The surface this nanobody covered ran across helices, β-strands and a loop of a winged helix-turn-helix domain-containing protein from Cyanobacterium, mixing lysines with aliphatic side chains. All the complexes were computer models, and every binding outcome was a prediction drawn from them.

Target sequence: MARIKFIKSRGGLTTTERILQIIQENPKGLTLKSLKREINRPVSMLNICLKTLIQTKQIRVTVELNEDQIQKIYSCH

Starting nanobody: QVQLQESGGGLVQAGGSLRLSCAASGRTDGIDLIGWFRQAPGTEREFVAAIDWILDRTYYADSVKGRFTISIDKAKNTVYLQMNSLKPEDTAVYYCAAFAIIDVGNEGYYWGQGTQVTVSS

Backbone model:
């Protein structure tokens, strides 16, 4: 089956779907800070959406220590 | 700003237990990850355990898995580290550390002043 490639419009996606799209576009992964800059929603809303994506196994979380700074990295499976 | 205050350190014999507490105050609504690091004299600071503030997911260093348990009381803004089956190599200053994102796109890394844990053989 052939797929039609197109850029999804902002008006056609929920916040959770937009978050997943952004993570998919960044294969090295994203921090919550980077995600907040892309969507500009309250941290509480971003965390609820990320929780859903993690619970449904659409993304994964790794924890990294970078120069004595602990960070969560969100990436696709 | 977030302020972190550790307590519960002390001297204990090998095989014993201690419970560390870390009370968070100030701008705590943006905390993303909070946990514990430790540093023995002459070594680099090492990760011990962390908890995701929102998702309640826990992370442990291999050296403490099965012996240490991290937990959180969000109503008190306090994180606990239950340390069981303590060994002399657990002797260190234990630091509470937090990563937080403020609503204006700022981020911060916060550290407590540390609490000494000494495990005698």
């Amino acid at each position: 089956m052939a797929r039609i490639k197109f850029i999804k419009s902002r008006g056609g996606l929920t916040t959770t779907e937009r978050i997943l799209q952004i993570i998919q576009e960044n294969p090295k992964g994203l921090t919550l800070k980077s995600l907040k800059r892309e969507i500009n929603r309250p941290v509480s809303m971003l965390n609820i959406c990320l929780k859903t994506l993690i619970q449904t196994k659409q993304i994964r979380v790794t924890v990294e220590l970078n120069e004595d700074q602990i960070q969560k990295i969100y990436s696709c499976h | 700003q977030v302020q972190l205050q550790e307590s519960g350190g002390g001297l204990v014999q090998a095989g014993g237990s201690l419970r560390l507490s870390c009370a968070a105050s100030g701008r705590t609504d943006g905390i993303d990850l909070i946990g514990w690091f430790r540093q023995a004299p002459g070594t680099e600071r090492e990760f011990v355990a962390a908890i995701d503030w929102i998702l309640d997911r826990t992370y442990y260093a291999d050296s403490v898995k099965g012996r240490f348990t991290i937990s959180i009381d969000k109503a008190k803004n306090t994180v606990y580290l239950q340390m069981n089956s303590l060994k002399p190599e657990d002797t260190a200053v234990y630091y509470c550390a937090a990563f937080a994102i403020i609503d204006v796109g700022n981020e911060g890394y916060y550290w407590g002043q540390g609490t000494q844990v000494t495990v005698s053989s």

Residues are numbered sequentially along each chain, with no antibody numbering scheme. Each design made one change to the current lead, initially the starting nanobody, and was compared with it.

The first change was Ile101→Thr in CDR3, where the isoleucine lay against the target's helical residues Leu32 and Lys33. This design ranked higher and became the current lead. Threonine kept only the Leu32 contact, and binder Glu107 lost its salt bridge to Lys33, but binder Asp32, Phe99 and Tyr109 gained packing along target residues 70 to 72. A smaller, more polar side chain may have let the loop settle better.

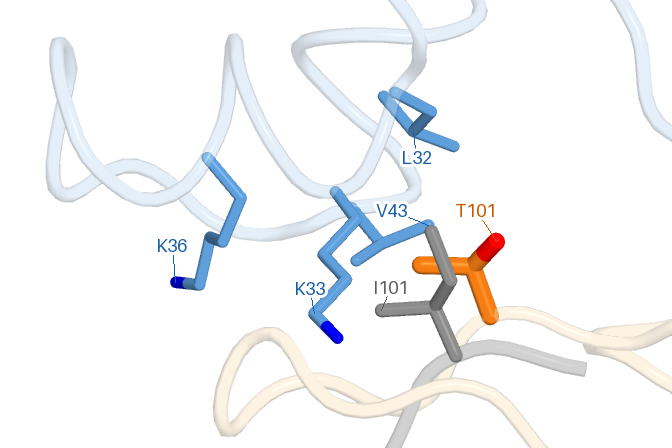
Ile101→Thr beside target Leu32, Lys33, Lys36 and Val43, with the old side chain in gray, the new one in orange and target residues in blue. Here and below, any dashes link polar atoms that lie close in one sampled model; only those that persist from model to model count as bonds in the text.

Asn106→Arg altered a CDR3 residue that had no consistent contact with the target. The ranking was essentially unchanged, so asparagine stayed. Arginine found no partner either, which probably explained the indifference.

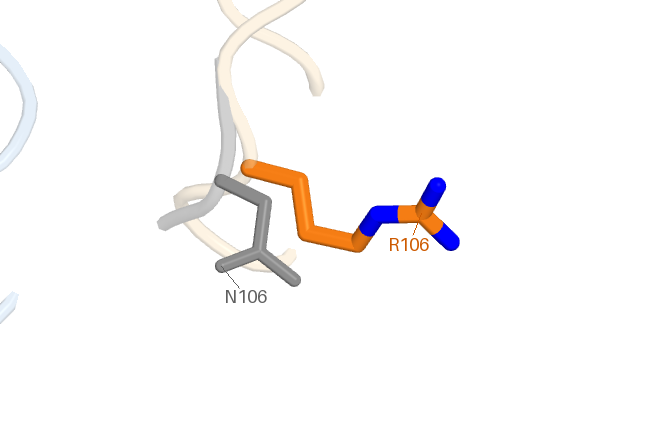
Asn106→Arg, with no target residue near enough to draw.

Tyr109→Asp replaced a CDR3 ring that rested on target Gln69 and Ile70 and hydrogen-bonded to the Ile70 backbone. The change was predicted to stabilize the complex and was carried forward. Aspartate preserved all of those interactions, while binder Arg45, Phe47 and Leu55 reached the target's strand residues Leu65, Val63 and Val61, respectively. Binder Asp32 and Leu33 gave up some packing. The ring was apparently dispensable, and removing it may have let the nanobody sit closer to the strands.

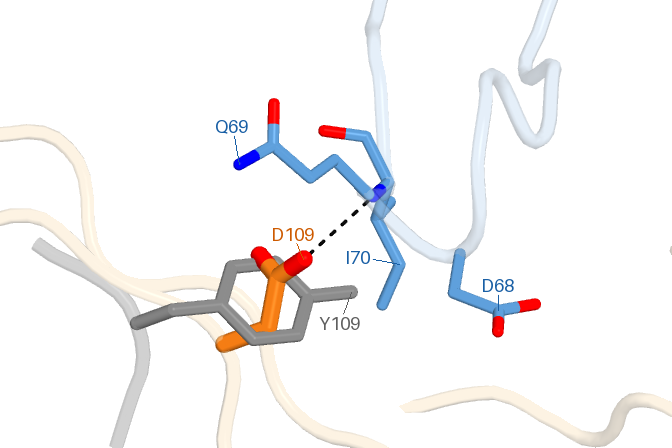
Tyr109→Asp with target Asp68, Gln69 and Ile70.

In CDR2, Asp56→Ser changed a residue that lay against target Lys51 and formed a salt bridge with it. Predicted binding was far weaker. Serine held no lasting contact, and its binder neighbors Ile54 and Leu55 lost packing too, suggesting that the charge pair helped anchor the loop.

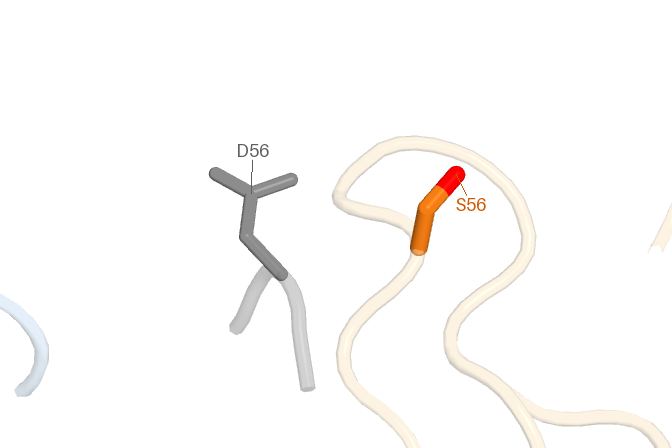
Asp56→Ser, with the old binder laid onto the new pose and no target residue within drawing range.

Thr101→Trp came next, at a position that by then touched target Val43. It ranked far lower. Tryptophan reached target Leu32, Lys33 and Val43, but the nanobody shifted and the strand contacts of its Arg45, Phe47 and Leu55 disappeared. The bulky ring seemed to gain local contact at the expense of the overall fit.

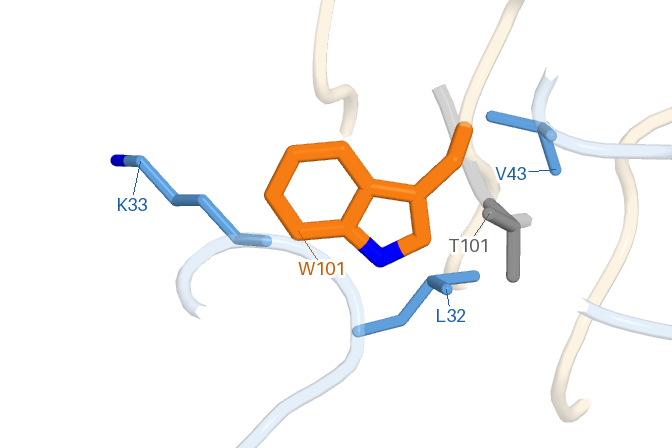
Thr101→Trp against target Leu32, Lys33 and Val43.

Asp103→His took an acid from CDR3, where it also leaned on target Val43. This was predicted to destabilize the complex. Histidine made no stable contact, and framework residues Phe37, Arg45 and Phe47 each lost a partner on the target. Giving up negative charge near target Lys36 may have contributed.

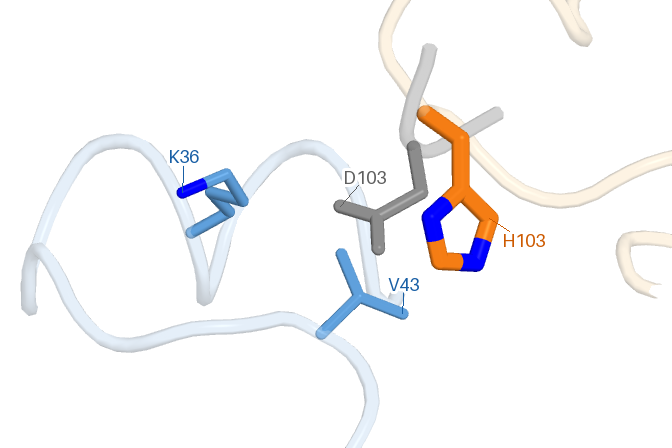
Asp103→His near target Lys36 and Val43.

In CDR1, Asp32→Asn swapped acid for amide at a residue that only grazed target Lys72. The design ranked far below the current lead, and no reliable binding arrangement emerged. So faint a contact hardly explained that, although attraction to the lysine could have mattered even without close packing.

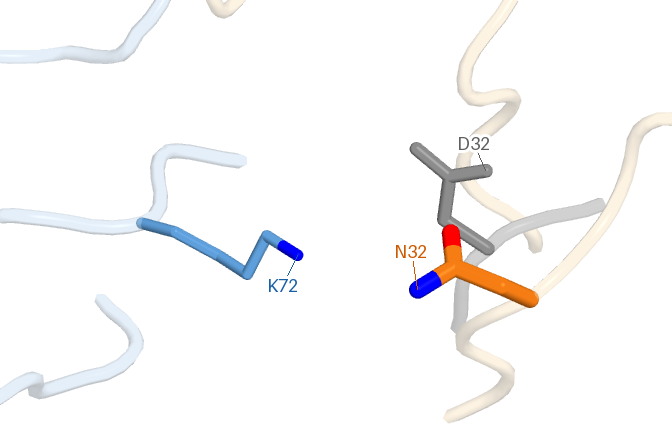
Asp32→Asn near target Lys72, with the variant laid onto the earlier design's pose.

Val104→Asp put a charge at a CDR3 position with no regular target contact. The design was predicted to bind more tightly and took over as the current lead, now carrying Ile101→Thr + Tyr109→Asp + Val104→Asp. The aspartate just brushed target Lys36 and Val43, and binder Phe99 gained packing on target Lys72. An acid plausibly suited this basic neighborhood better than valine, though no salt bridge appeared.

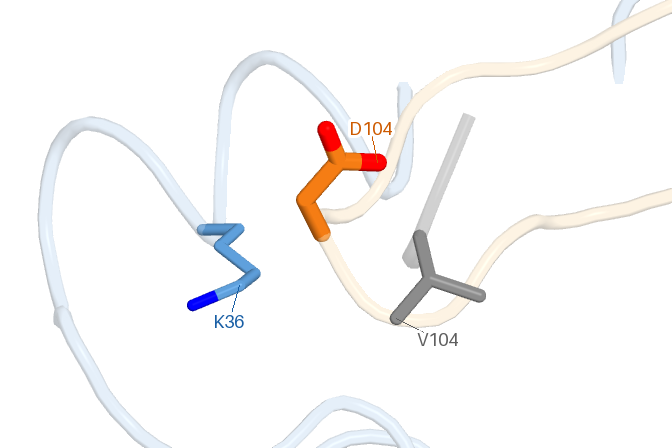
Val104→Asp near target Lys36, with the old binder laid onto the new pose.

Phe99→Tyr added a hydroxyl to the CDR3 ring that sat against target Ile70 and Lys72. It ranked lower. Tyrosine retained Ile70 but lost Lys72, which formed a salt bridge with binder Asp32, and binder Leu55 came off target Tyr74. The site may have had little room for an extra polar group.

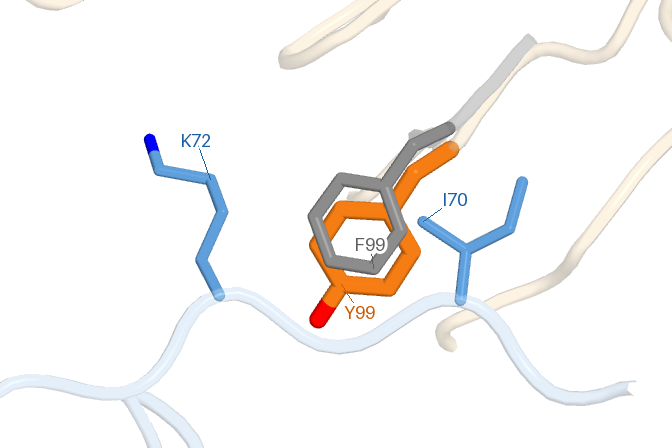
Phe99→Tyr with target Ile70 and Lys72.

Thr101→Ile restored the original residue where threonine now contacted target Leu32 and Val43. The reversal was predicted to destabilize the complex severely. The nanobody moved, placing the isoleucine on target Val61 with a backbone hydrogen bond to Tyr74. Binder Asp52 lost its bridge to target Lys72, and binder Arg57 came close to the like-charged target Lys57. Together with the tryptophan result, this suggested that position 101 needed to stay small.

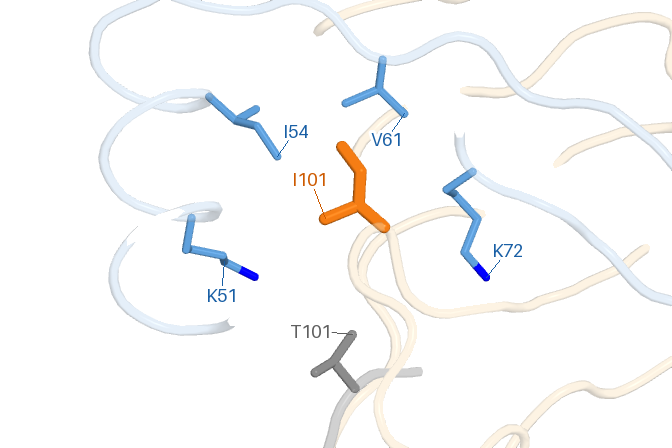
Thr101→Ile with target Lys51, Ile54, Val61 and Lys72, the old binder laid onto the new pose.

Tyr59→Arg exchanged a CDR2 ring lying across target Val61 and Val63 for a long cation. The ranking fell sharply, and the modeling could not place the nanobody with confidence. Arginine was probably a poor cover for two valines, and it brought positive charge toward target Lys72.

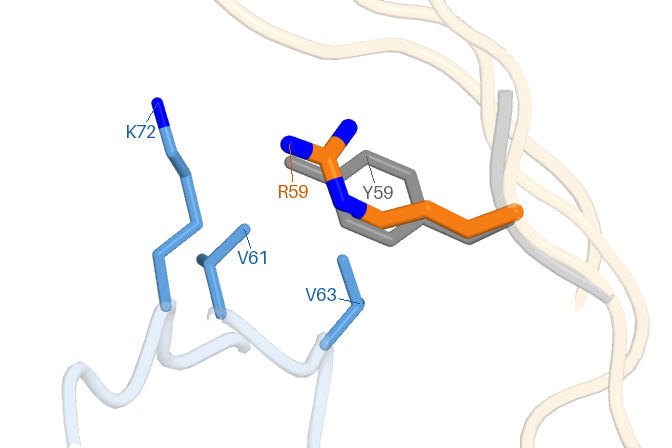
Tyr59→Arg near target Val61, Val63 and Lys72, with the variant laid onto the earlier design's pose.

Asp104→Glu lengthened the acid that skimmed target Lys36 and Val43 by one methylene. The model predicted much weaker binding. Glutamate had no persistent contact, and binder Arg45, Phe47 and Leu55 lost their strand contacts. Charge alone therefore seemed insufficient here, and aspartate's short reach or its effect on loop shape may have counted.

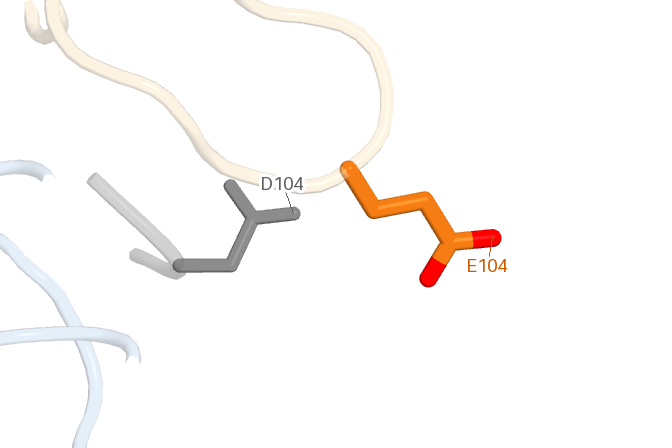
Asp104→Glu, with the old binder laid onto the new pose and no target residue close enough to show.

At the base of CDR3, Ala98→Val enlarged a residue in marginal contact with target Ile70. This design ranked lower. Valine did not engage the target, the pose moved, and the same strand contacts were lost. A branched side chain may have crowded the foot of the loop.

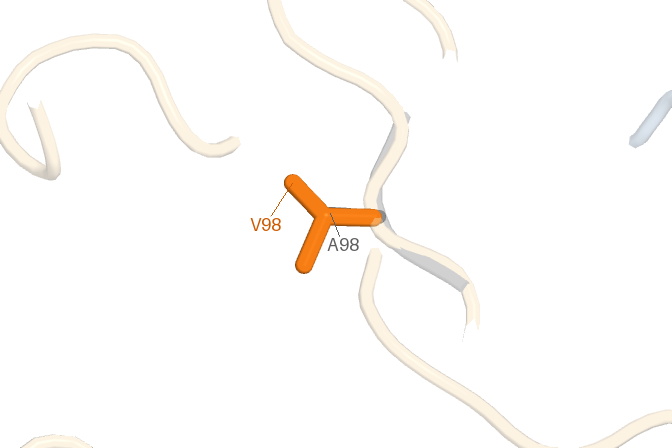
Ala98→Val, with the old binder laid onto the new pose and no target residue in range.

Asp56→Gly removed the CDR2 side chain that paired with target Lys51. The complex was predicted to be less stable. Glycine made no steady contact, the nanobody shifted, and its Phe37, Arg45 and Phe47 lost packing. As with serine, the missing salt bridge was the likely cause, though the contacts did not explain why glycine cost less.

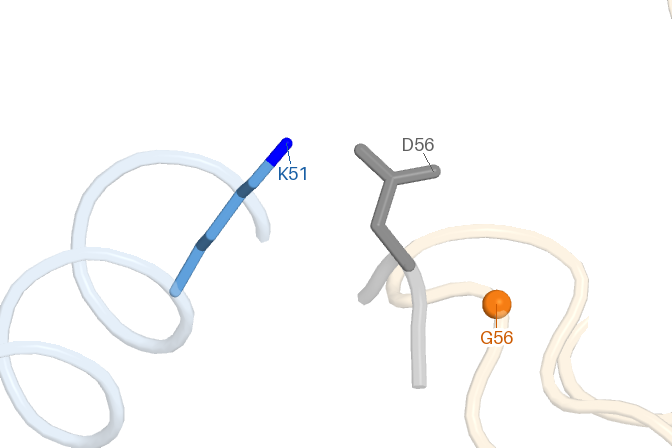
Asp56→Gly opposite target Lys51.

Asp103→Tyr put an aromatic ring at a CDR3 position that, in the current lead, no longer touched the target consistently. It ranked far lower. Tyrosine found no partner, and the nanobody shifted, losing strand contacts at its Arg45, Phe47 and Leu55. Both replacements at 103 had removed charge and added bulk, so either could have been responsible.

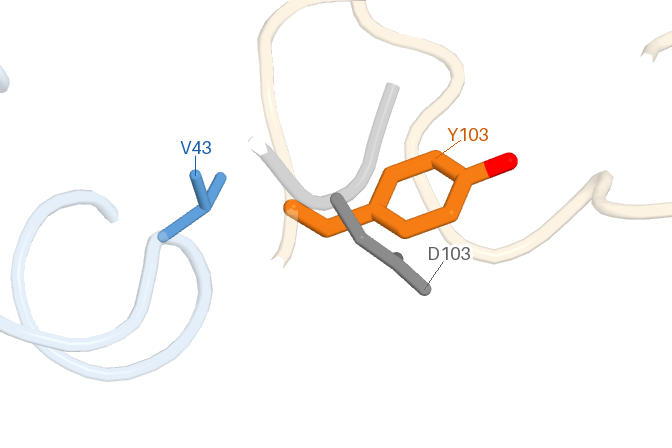
Asp103→Tyr near target Val43.

Leu33→Pro changed a CDR1 residue that packed against target Lys72. The prediction was for far weaker binding. Proline touched both Ile70 and Lys72 of the target, but the pose changed, with binder Phe37 and Arg45 leaving target Leu65 and binder Phe47 sliding there from Val63. Proline's constrained backbone may have distorted the end of CDR1.

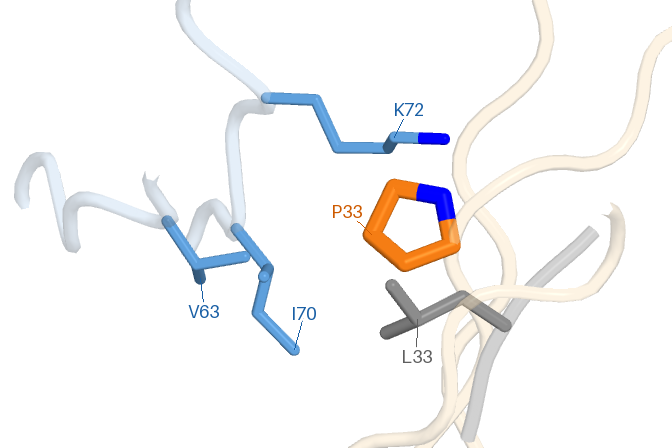
Leu33→Pro with target Val63, Ile70 and Lys72.

Phe99→Ser stripped away the ring that covered target Ile70 and Lys72. This was predicted to destabilize the complex greatly. Serine kept only Ile70, and a new hydrogen bond from binder Asp103 to the backbone of target Val43 evidently did not compensate. The loss of nonpolar surface was the probable cost.

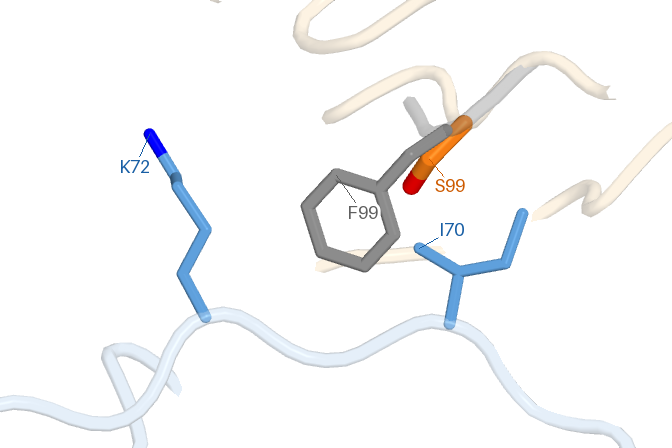
Phe99→Ser beside target Ile70 and Lys72.

Asp52→Glu extended the CDR2 acid that formed a salt bridge with target Lys72. The design ranked much lower. The bridge survived, but binder Ile54 left target Asn47, and binder Leu55 left target Val61 and Tyr74. The longer side chain may have held the charge pair only by displacing the rest of the loop.

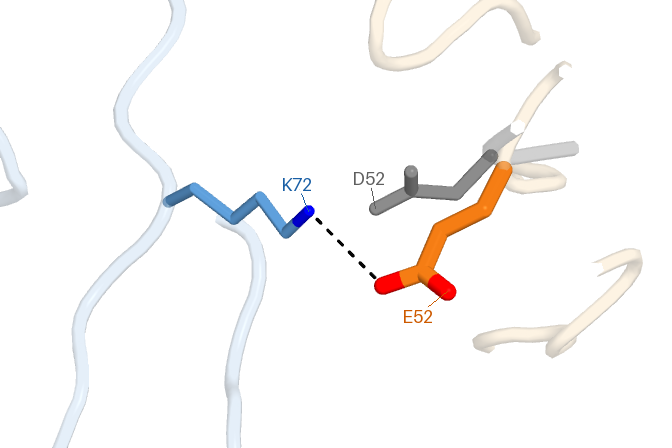
Asp52→Glu with target Lys72.

Phe99→Thr put a small branched residue in place of the ring on target Ile70 and Lys72. Binding was predicted to be far weaker. Threonine kept neither contact, although binder Leu33, Asp52 and Arg57 picked up packing elsewhere. With tyrosine and serine, this pointed to a need for a large, fully nonpolar side chain.

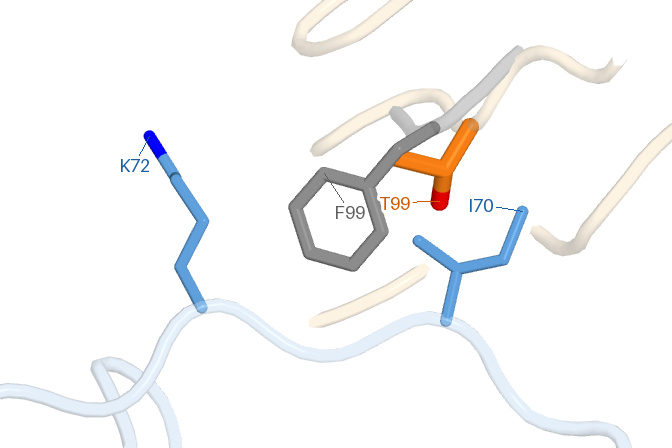
Phe99→Thr near target Ile70 and Lys72.

The best design overall was thus Ile101→Thr + Val104→Asp + Tyr109→Asp. It ranked far higher than the starting nanobody, with moderate confidence in its modeled interface.

Final nanobody: QVQLQESGGGLVQAGGSLRLSCAASGRTDGIDLIGWFRQAPGTEREFVAAIDWILDRTYYADSVKGRFTISIDKAKNTVYLQMNSLKPEDTAVYYCAAFATIDDGNEGDYWGQGTQVTVSS

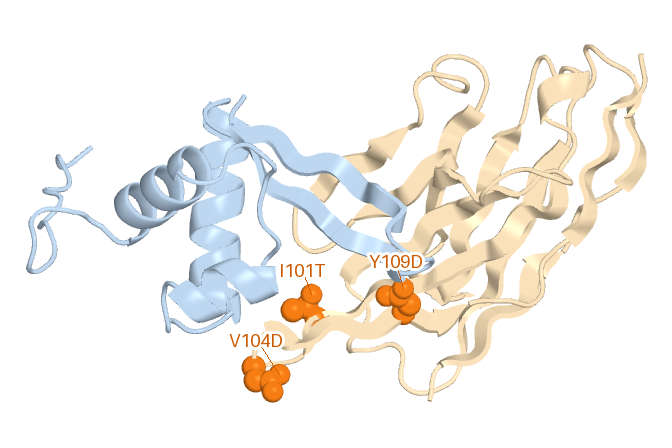
The whole final complex, with the target in pale blue, the binder in pale orange and the side chains changed from the start as orange spheres.

On the target's strands, the predictions favored broad nonpolar cover. Binder Tyr59 and Phe47 lay on target Val63, Phe37, Arg45 and Trp111 on target Leu65, and Leu55 spanned target Lys51, Ile54, Val61 and Tyr74. Position 99 did best as phenylalanine over target Ile70 and Lys72, with binder Leu33 also against that lysine. Many lower-ranked designs lost part of this packing, even when they gained contacts elsewhere.

Around the target's lysines, the predictions favored short acids: binder Asp52 paired with Lys72, Asp56 paired with Lys51, and aspartates at 32, 103 and 104 despite little direct contact. They also preferred a small threonine at binder position 101 against target Leu32 and Val43, and aspartate at 109, hydrogen-bonded to the backbone of target Ile70. They disfavored neutralizing the acids at 32, 56 or 103, lengthening those at 52 or 104, adding bulk at 98 or 101, replacing Phe99 with more polar residues, and placing proline at 33 or arginine at 59.